Biochemist: Which surface does the binder cover? The target is the C-terminal domain of wheat glutathione S-transferase 2, and the binder is a 94-residue minibinder.

Target: GIEELAMVDVWTEVEAQQYYPAISPVVFECIIIPFIIPGGGAAPNQTVVDESLERLRGVLGIYEARLEKSRYLAGDSISFADLNHIPFTFYFMTTPYAKVFDEYPKVKAWWEMLMARPAVQRVCKHMPTEF

Starting binder: SEWEKLIEMLKNSGLLTDKFLKGLKKFGDQVFGLDPDEEEPPTAAAAVKFRQILRMVRDIPGMSDEIKKKLDKVDDILYKKMLELDKKEEEEAN

Predicted complex (target, then binder):
Amino acid sequence: GIEELAMVDVWTEVEAQQYYPAISPVVFECIIIPFIIPGGGAAPNQTVVDESLERLRGVLGIYEARLEKSRYLAGDSISFADLNHIPFTFYFMTTPYAKVFDEYPKVKAWWEMLMARPAVQRVCKHMPTEF
Amino acid sequence: SEWEKLIEMLKNSGLLTDKFLKGLKKFGDQVFGLDPDEEEPPTAAAAVKFRQILRMVRDIPGMSDEIKKKLDKVDDILYKKMLELDKKEEEEAN
């Protein structure tokens, strides 16, 4: 219905405006810069990582509160609002900072639920994982 | 295709490792239905995920304005494909 579509739009915008800016600098410093860009290998900028992790904790707290009330971000069914989180979260989970999600049990359960879905697993097999 | 042009521009840029480019091409070819070895059809979920990977690529330091414009054009095509696939999947579920 219209309410579900509106919630999908809301949580898609939350990902773009809050989640991505908080999580992406960690992925850039830990994965992209060292391993995806030729000539990399410099140690991550720890100041950037630490600042980004602090912001991410704030965002995950908001997600935790939402997921206490809803099975998926936009409601009872999986939607594009959930799926658009997968690529950056997937890479983030390969960093030493993955354990931050342990602080947010509902967010961690949500991530595990997404990754357990066969359709998600089939798509993830094509993601570049070796650098 | 715009996707094929984009991947060639990325390859020529020198900004990405060959290993990452191969993986990126494999995923994009599956999403655009260009992988002759892939038996599964592309899904709306795959299109959504690929759009987010292209956003990551767009944000890599050193991407030229020309490459960013091509990324945006490919993203527009992916958005339309995502909507088409979502509608097909909804109709098949009914």

Structural biologist: It covers a largely hydrophobic stretch of helices and loops, including the target's Phe28, Ile32, Ile36, Phe80, Pro87 and Val123, along with polar Glu15, Arg122 and His126. The binder's second and third helices make most of the contact. All the structures and outcomes here are model predictions, plausible but untested.

Biochemist: Taking the starting binder as the parent sequence, what does tyrosine in place of Thr43 do?

Structural biologist: Computed binding stays about level, so Thr43 remains. This loop threonine only grazes the target's Val123, whereas tyrosine rests against it. Meanwhile the binder's Met56 loses touch with the target's Phe28, which may offset the gain.

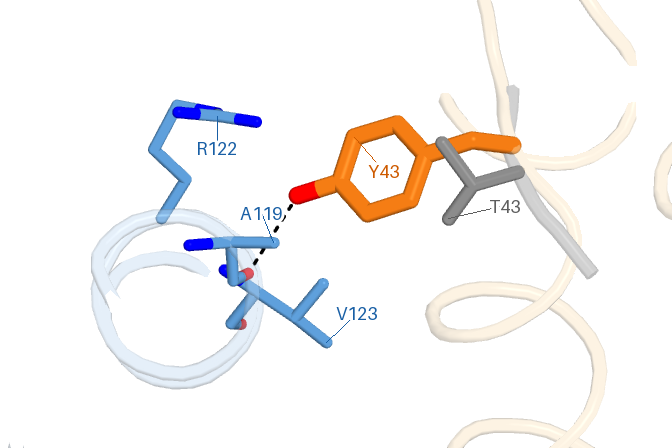
Tyrosine in place of Thr43 near the target's Ala119, Arg122 and Val123, with the old side chain gray, the new one orange and target residues blue. Dashes in these pictures mark polar contacts in a single prediction; the text counts only contacts that most of the models share.

Biochemist: And arginine in place of Lys19?

Structural biologist: The modelled interface is essentially unchanged, and lysine stays. Both long, positive side chains reach from the second helix to the target's Glu130 and Phe131. Arginine adds a hydrogen bond to the Phe131 backbone, apparently worth little.

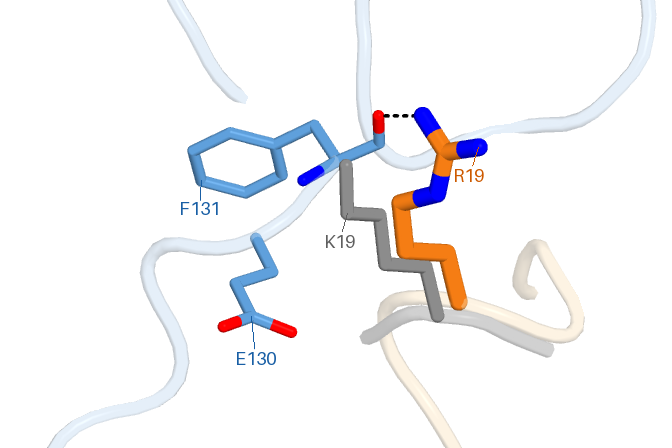
Arginine in place of Lys19, with the target's Glu130 and Phe131.

Biochemist: What about proline in place of Glu38, methionine in place of Ala46 and valine in place of Ile53?

Structural biologist: This variant performs much like the parent sequence in silico and is not kept. Originally, Glu38 hydrogen-bonds to the target's His126, Ala46 touches its Val123, and Ile53 meets its Pro87 and Met127. The variant has no reliable pose, so contacts cannot explain the tie.

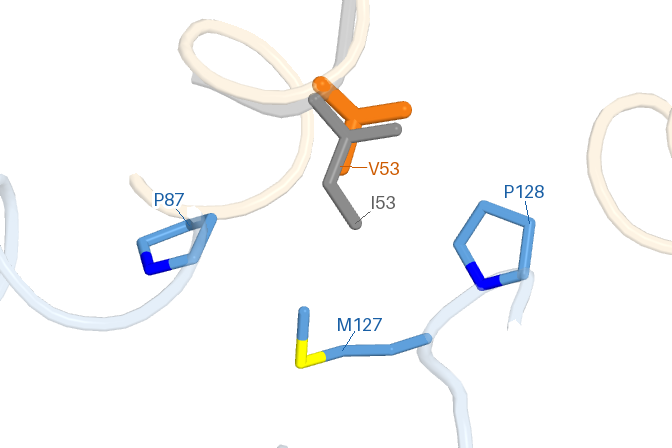
Valine in place of Ile53, with the target's Pro87, Met127 and Pro128.

Biochemist: Glutamate in place of Asp86?

Structural biologist: It is expected to make little difference, so aspartate stays. Either acid lies against the target's Phe80 from the binder's fourth helix, and the extra methylene finds no new partner.

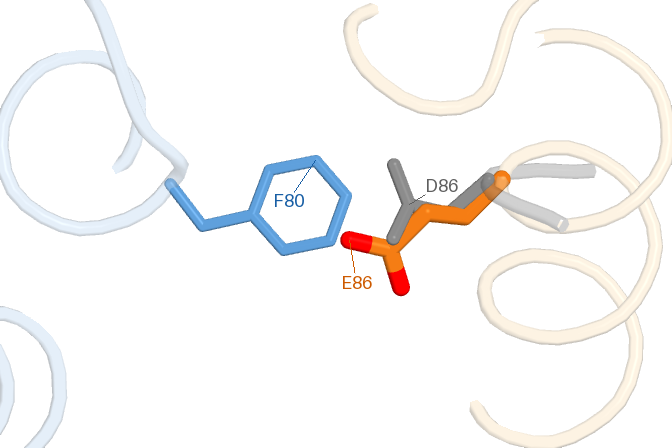
Glutamate in place of Asp86, beside the target's Phe80.

Biochemist: How about alanine in place of Gly23, arginine in place of Gln30 and tyrosine in place of Glu40?

Structural biologist: Computed binding goes down, and the edits are dropped. In the parent sequence, Gly23 skims the target's His126 and Pro128, Gln30 touches that histidine, and Glu40 lies against its Arg122. Adding positive charge and removing an acid near that arginine could be unfavorable, but the new pose is uncertain and no edit is isolated.

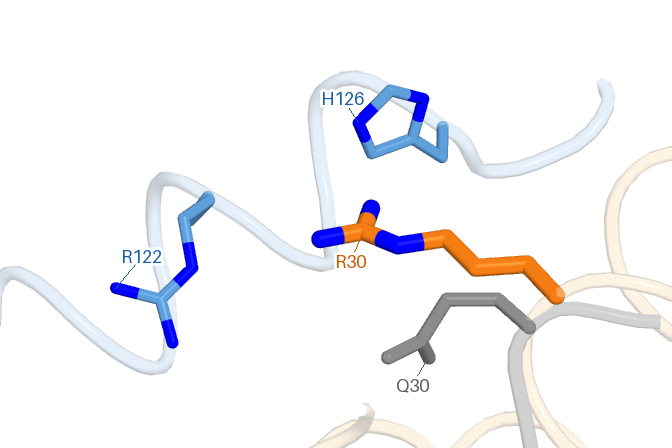
Arginine in place of Gln30, with the target's Arg122 and His126.

Biochemist: Methionine in place of Ser1, phenylalanine in place of Gln30 and glutamine in place of Glu90?

Structural biologist: That is a better predicted binder, and it becomes the parent sequence. Positions 1 and 90 make no lasting target contact before or after. Phe30 meets the target's His126 as glutamine did, and an aromatic ring may suit the imidazole better, though the credit belongs to the set.

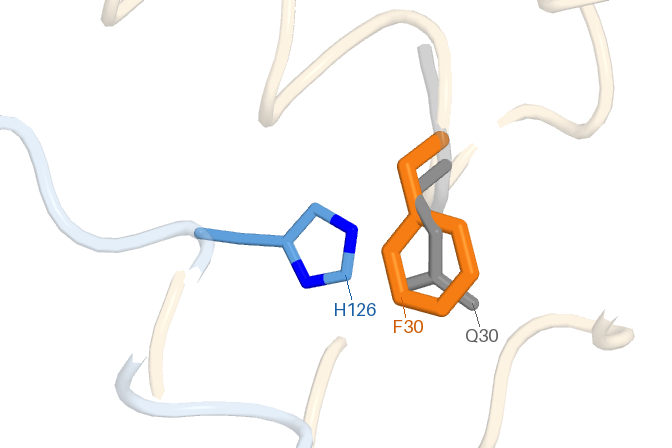
Phenylalanine in place of Gln30, beside the target's His126.

Biochemist: What happens with serine in place of Thr17, leucine in place of Met82 and leucine in place of Asp86?

Structural biologist: The variant underperforms in silico and is set aside. Thr17 sits in a loop against the target's Ile36 and Pro38, with a backbone-to-backbone hydrogen bond to Ile36, while Met82 and Asp86 cover its Phe80. Serine could keep that bond but lacks threonine's methyl group. Without a dependable pose, the cause remains open.

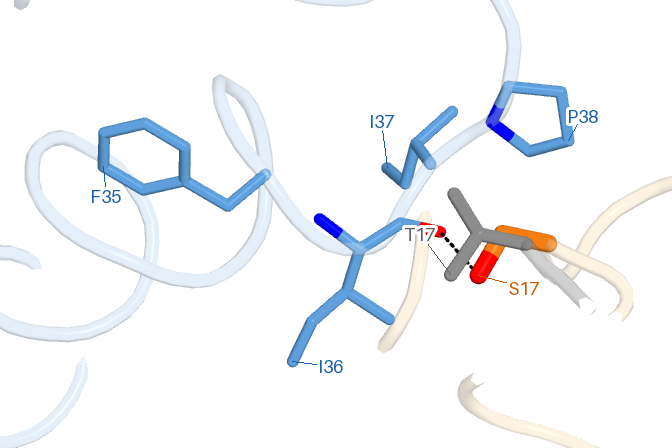
Serine in place of Thr17, with the target's Phe35, Ile36, Ile37 and Pro38.

Biochemist: And glutamate in place of Phe27?

Structural biologist: The modelled interface improves greatly, and Glu27 is carried forward. Phenylalanine, on the second helix, covers the target's Val123, His126 and Met127, whereas glutamate only brushes His126. The binder's Lys49 now reaches the target's Met127 and hydrogen-bonds to its Val123 backbone, while leaving its Ile86. The binder's Phe20 and Ala46 also lose contacts. Perhaps removing the ring lets lysine settle, but the contacts hardly explain so large a gain.

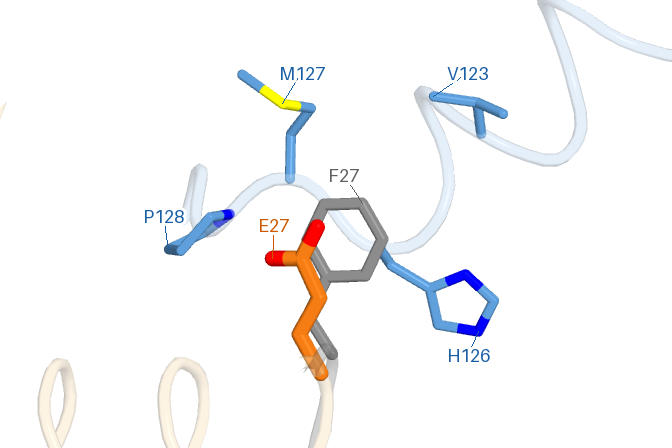
Glutamate in place of Phe27, with the target's Val123, His126, Met127 and Pro128.

Biochemist: In this background, what does glutamate in place of Asp86 do?

Structural biologist: Again, computed binding hardly moves, and Asp86 stays. Both acids touch the target's Phe80, suggesting that this small difference in length is unimportant.

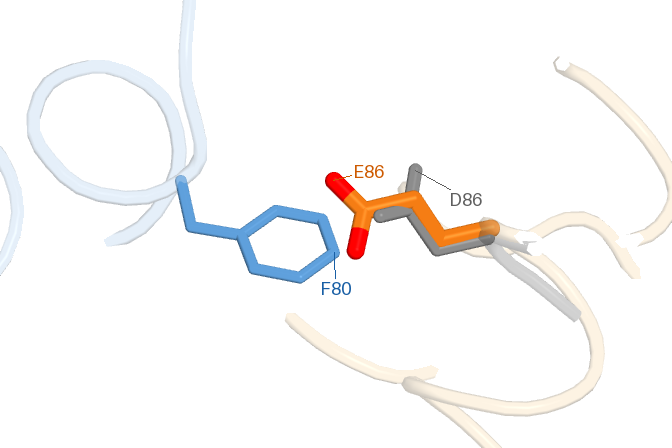
Glutamate in place of Asp86, next to the target's Phe80.

Biochemist: Aspartate in place of Lys49, leucine in place of Gln52 and threonine in place of Met56?

Structural biologist: Together they are expected to hurt badly, and none is kept. All lie on the third helix. Lys49 spans the target's Pro87, Val123 and Met127, Gln52 hydrogen-bonds to its Asn84, and Met56 nestles among its Phe28, Ile32, Phe88 and Tyr91. No trustworthy pose emerges, but short polar residues probably fill these hydrophobic sites poorly, and leucine's side chain cannot hydrogen-bond.

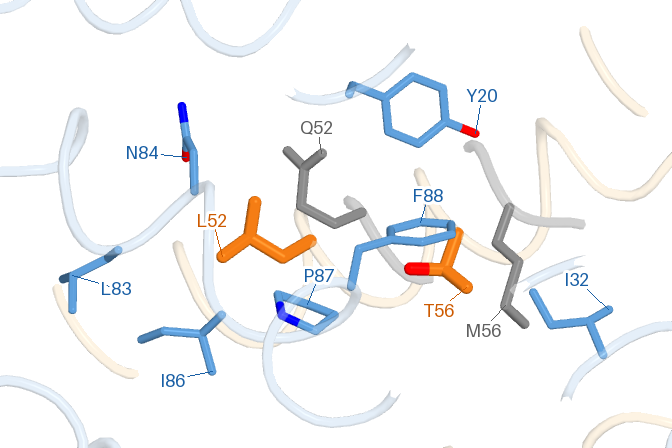
Threonine in place of Met56 and leucine in place of Gln52, with target residues including Ile32, Asn84, Pro87 and Phe88.

Biochemist: What about isoleucine in place of Leu16, leucine in place of Phe20 and arginine in place of Glu40?

Structural biologist: The modelled interface deteriorates sharply, so the parent sequence stands. Position 16 remains marginal, and position 40 has no stable target contact with either residue. Leu20 keeps the target's Ile36 but trades its Pro128 for Phe131. The binder's Lys49, Met56 and Ile60 lose the target's Pro87, Phe28 and Ile32, respectively, suggesting a wider loosening that cannot be pinned on one edit.

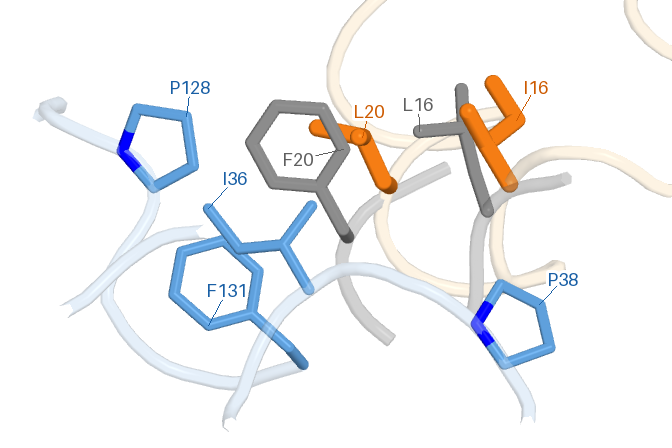
Leucine in place of Phe20 and isoleucine in place of Leu16, with the target's Ile36, Pro38, Pro128 and Phe131.

Biochemist: Glutamate in place of Leu15, tyrosine in place of Arg55 and valine in place of Ile60?

Structural biologist: This is a far poorer predicted binder and is discarded. Leu15 skirts the target's Ile36 to Pro38, Arg55 forms a salt bridge with its Glu15, and Ile60 touches its Phe28, Ile32 and Ile37. The new pose is uncertain, but losing the charge pair, shortening a hydrophobic side chain and putting an acid near a nonpolar loop could each contribute.

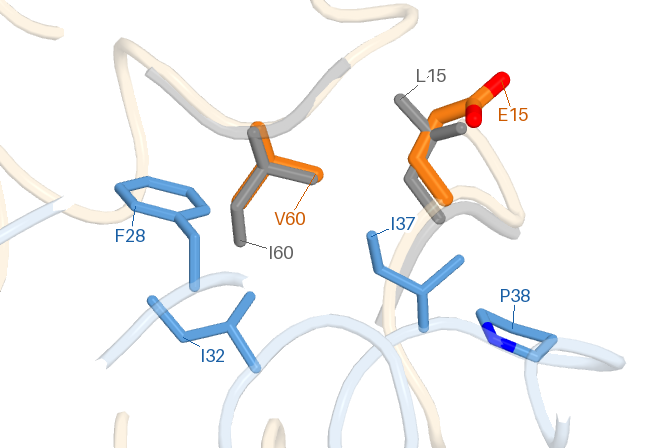
Valine in place of Ile60 and glutamate in place of Leu15, with the target's Phe28, Ile32, Ile37 and Pro38.

Biochemist: And phenylalanine in place of Leu16, proline in place of Asp59 and isoleucine in place of the binder's Leu83?

Structural biologist: Computed binding goes down steeply, and none is retained. Leu16 only grazes the target, and the binder's Leu83 makes no regular contact. Asp59, however, hydrogen-bonds to the target's Tyr20 and touches its Phe28. Proline would remove that bond and might distort the third helix, though there is no reliable pose to confirm it.

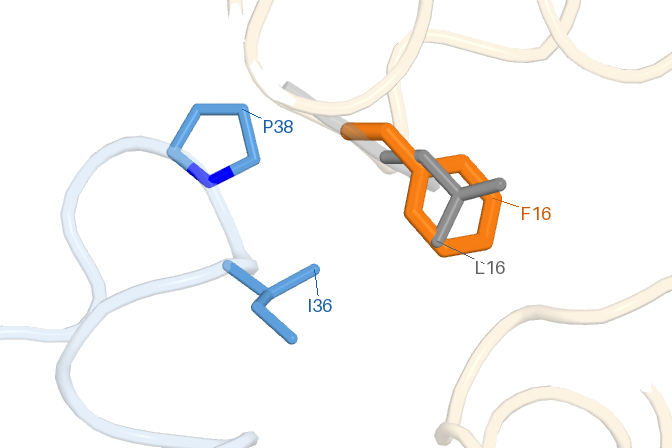
Phenylalanine in place of Leu16, with the target's Ile36 and Pro38.

Biochemist: How about serine in place of Ala46, leucine in place of Lys49 and serine in place of Asp75?

Structural biologist: The variant outperforms the parent sequence in silico and replaces it. Leu49 gives up lysine's hydrogen bond and its contacts with the target's Pro87 and Met127, but fits among the target's Leu83, Ile86, Val120 and Val123. Neither serine makes a consistent contact, while the binder's Glu27 now reaches the target's Val123. A nonpolar residue in that hydrophobic pocket is a plausible cause, although it is not tried alone.

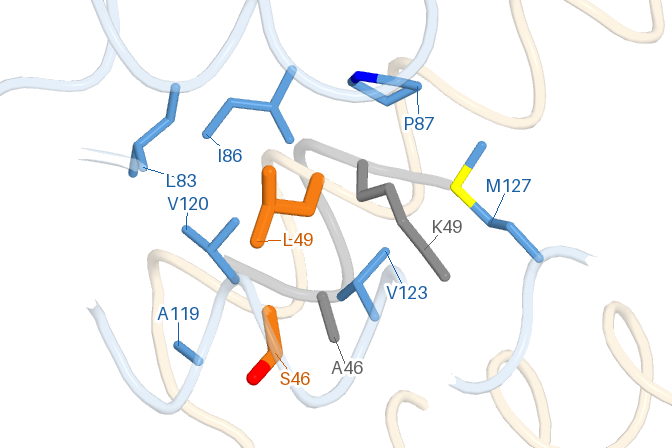
Leucine in place of Lys49 and serine in place of Ala46, with target residues including Leu83, Ile86, Val120 and Val123.

Biochemist: What does phenylalanine in place of Leu16 do by itself?

Structural biologist: It is expected to hurt, so leucine stays. The ring rests on the target's Ile36, which leucine only brushes, but the binder's Glu27 stops packing against the target's His126. The added bulk may nudge the binder out of position.

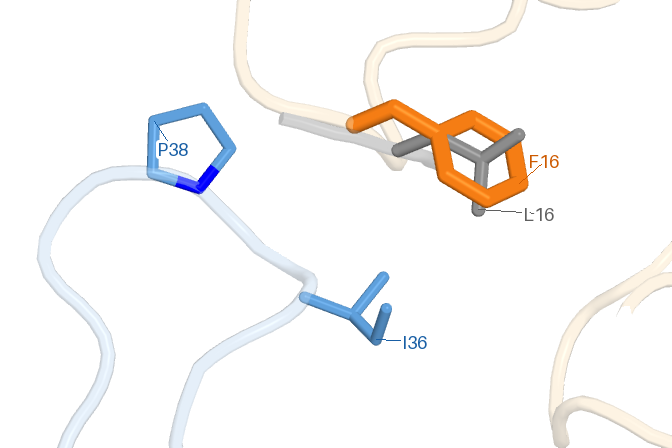
Phenylalanine in place of Leu16, near the target's Ile36 and Pro38.

Biochemist: And phenylalanine in place of Glu27?

Structural biologist: Computed binding goes up, and the edit is kept. By now Glu27 has a salt bridge with the target's Arg122 and a hydrogen bond to its His126. Phenylalanine sacrifices these but covers the target's Val123, His126 and Met127. The binder's Phe30 regains that histidine, and its Lys19 and Phe20 reach the target's Phe131. Since the opposite edit helps earlier in silico, context evidently matters: the ring may suit Leu49 as a neighbor better than Lys49.

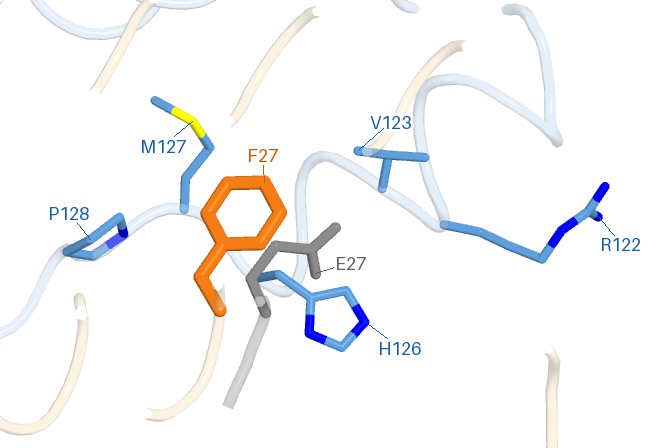
Phenylalanine in place of Glu27, with the target's Arg122, Val123, His126, Met127 and Pro128.

Biochemist: Which design comes out best overall?

Structural biologist: That last variant, a far better predicted binder than the start, with a confidently modelled interface. It carries Met1, Phe30, Ser46, Leu49, Ser75 and Gln90, with Phe27 restored.

Final binder: MEWEKLIEMLKNSGLLTDKFLKGLKKFGDFVFGLDPDEEEPPTAASAVLFRQILRMVRDIPGMSDEIKKKLDKVSDILYKKMLELDKKEQEEAN

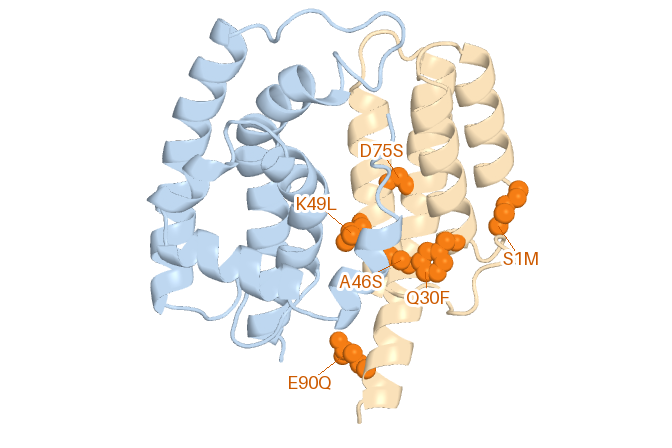
The whole final complex, with the target pale blue, the binder pale orange and side chains that differ from the start as orange spheres.

Biochemist: So what does this target want from a binder?

Structural biologist: The predictions favor a hydrophobic third-helix face: Val48 by the target's Phe80, Leu49 by its Ile86 and Val123, Ile53 by its Pro87, and Met56 and nearby Ile60 around its Ile32. On the second helix, they favor aromatic rings at 20, 27 and 30, covering the target's Ile36 and its stretch from Val123 to Phe131, although glutamate is preferred at 27 when 49 is lysine.

They also favor keeping the binder's polar anchors: Thr17, Gln52, Arg55 and Asp59, paired respectively with the target's Ile36 backbone, Asn84, Glu15 and Tyr20. The edits tried singly at 19, 43 and 86 make little predicted difference. Avoid phenylalanine at 16 and, more tentatively because the evidence comes from combined edits, short polar residues at 49 and 56, proline at 59 and loss of the positive charge at 55.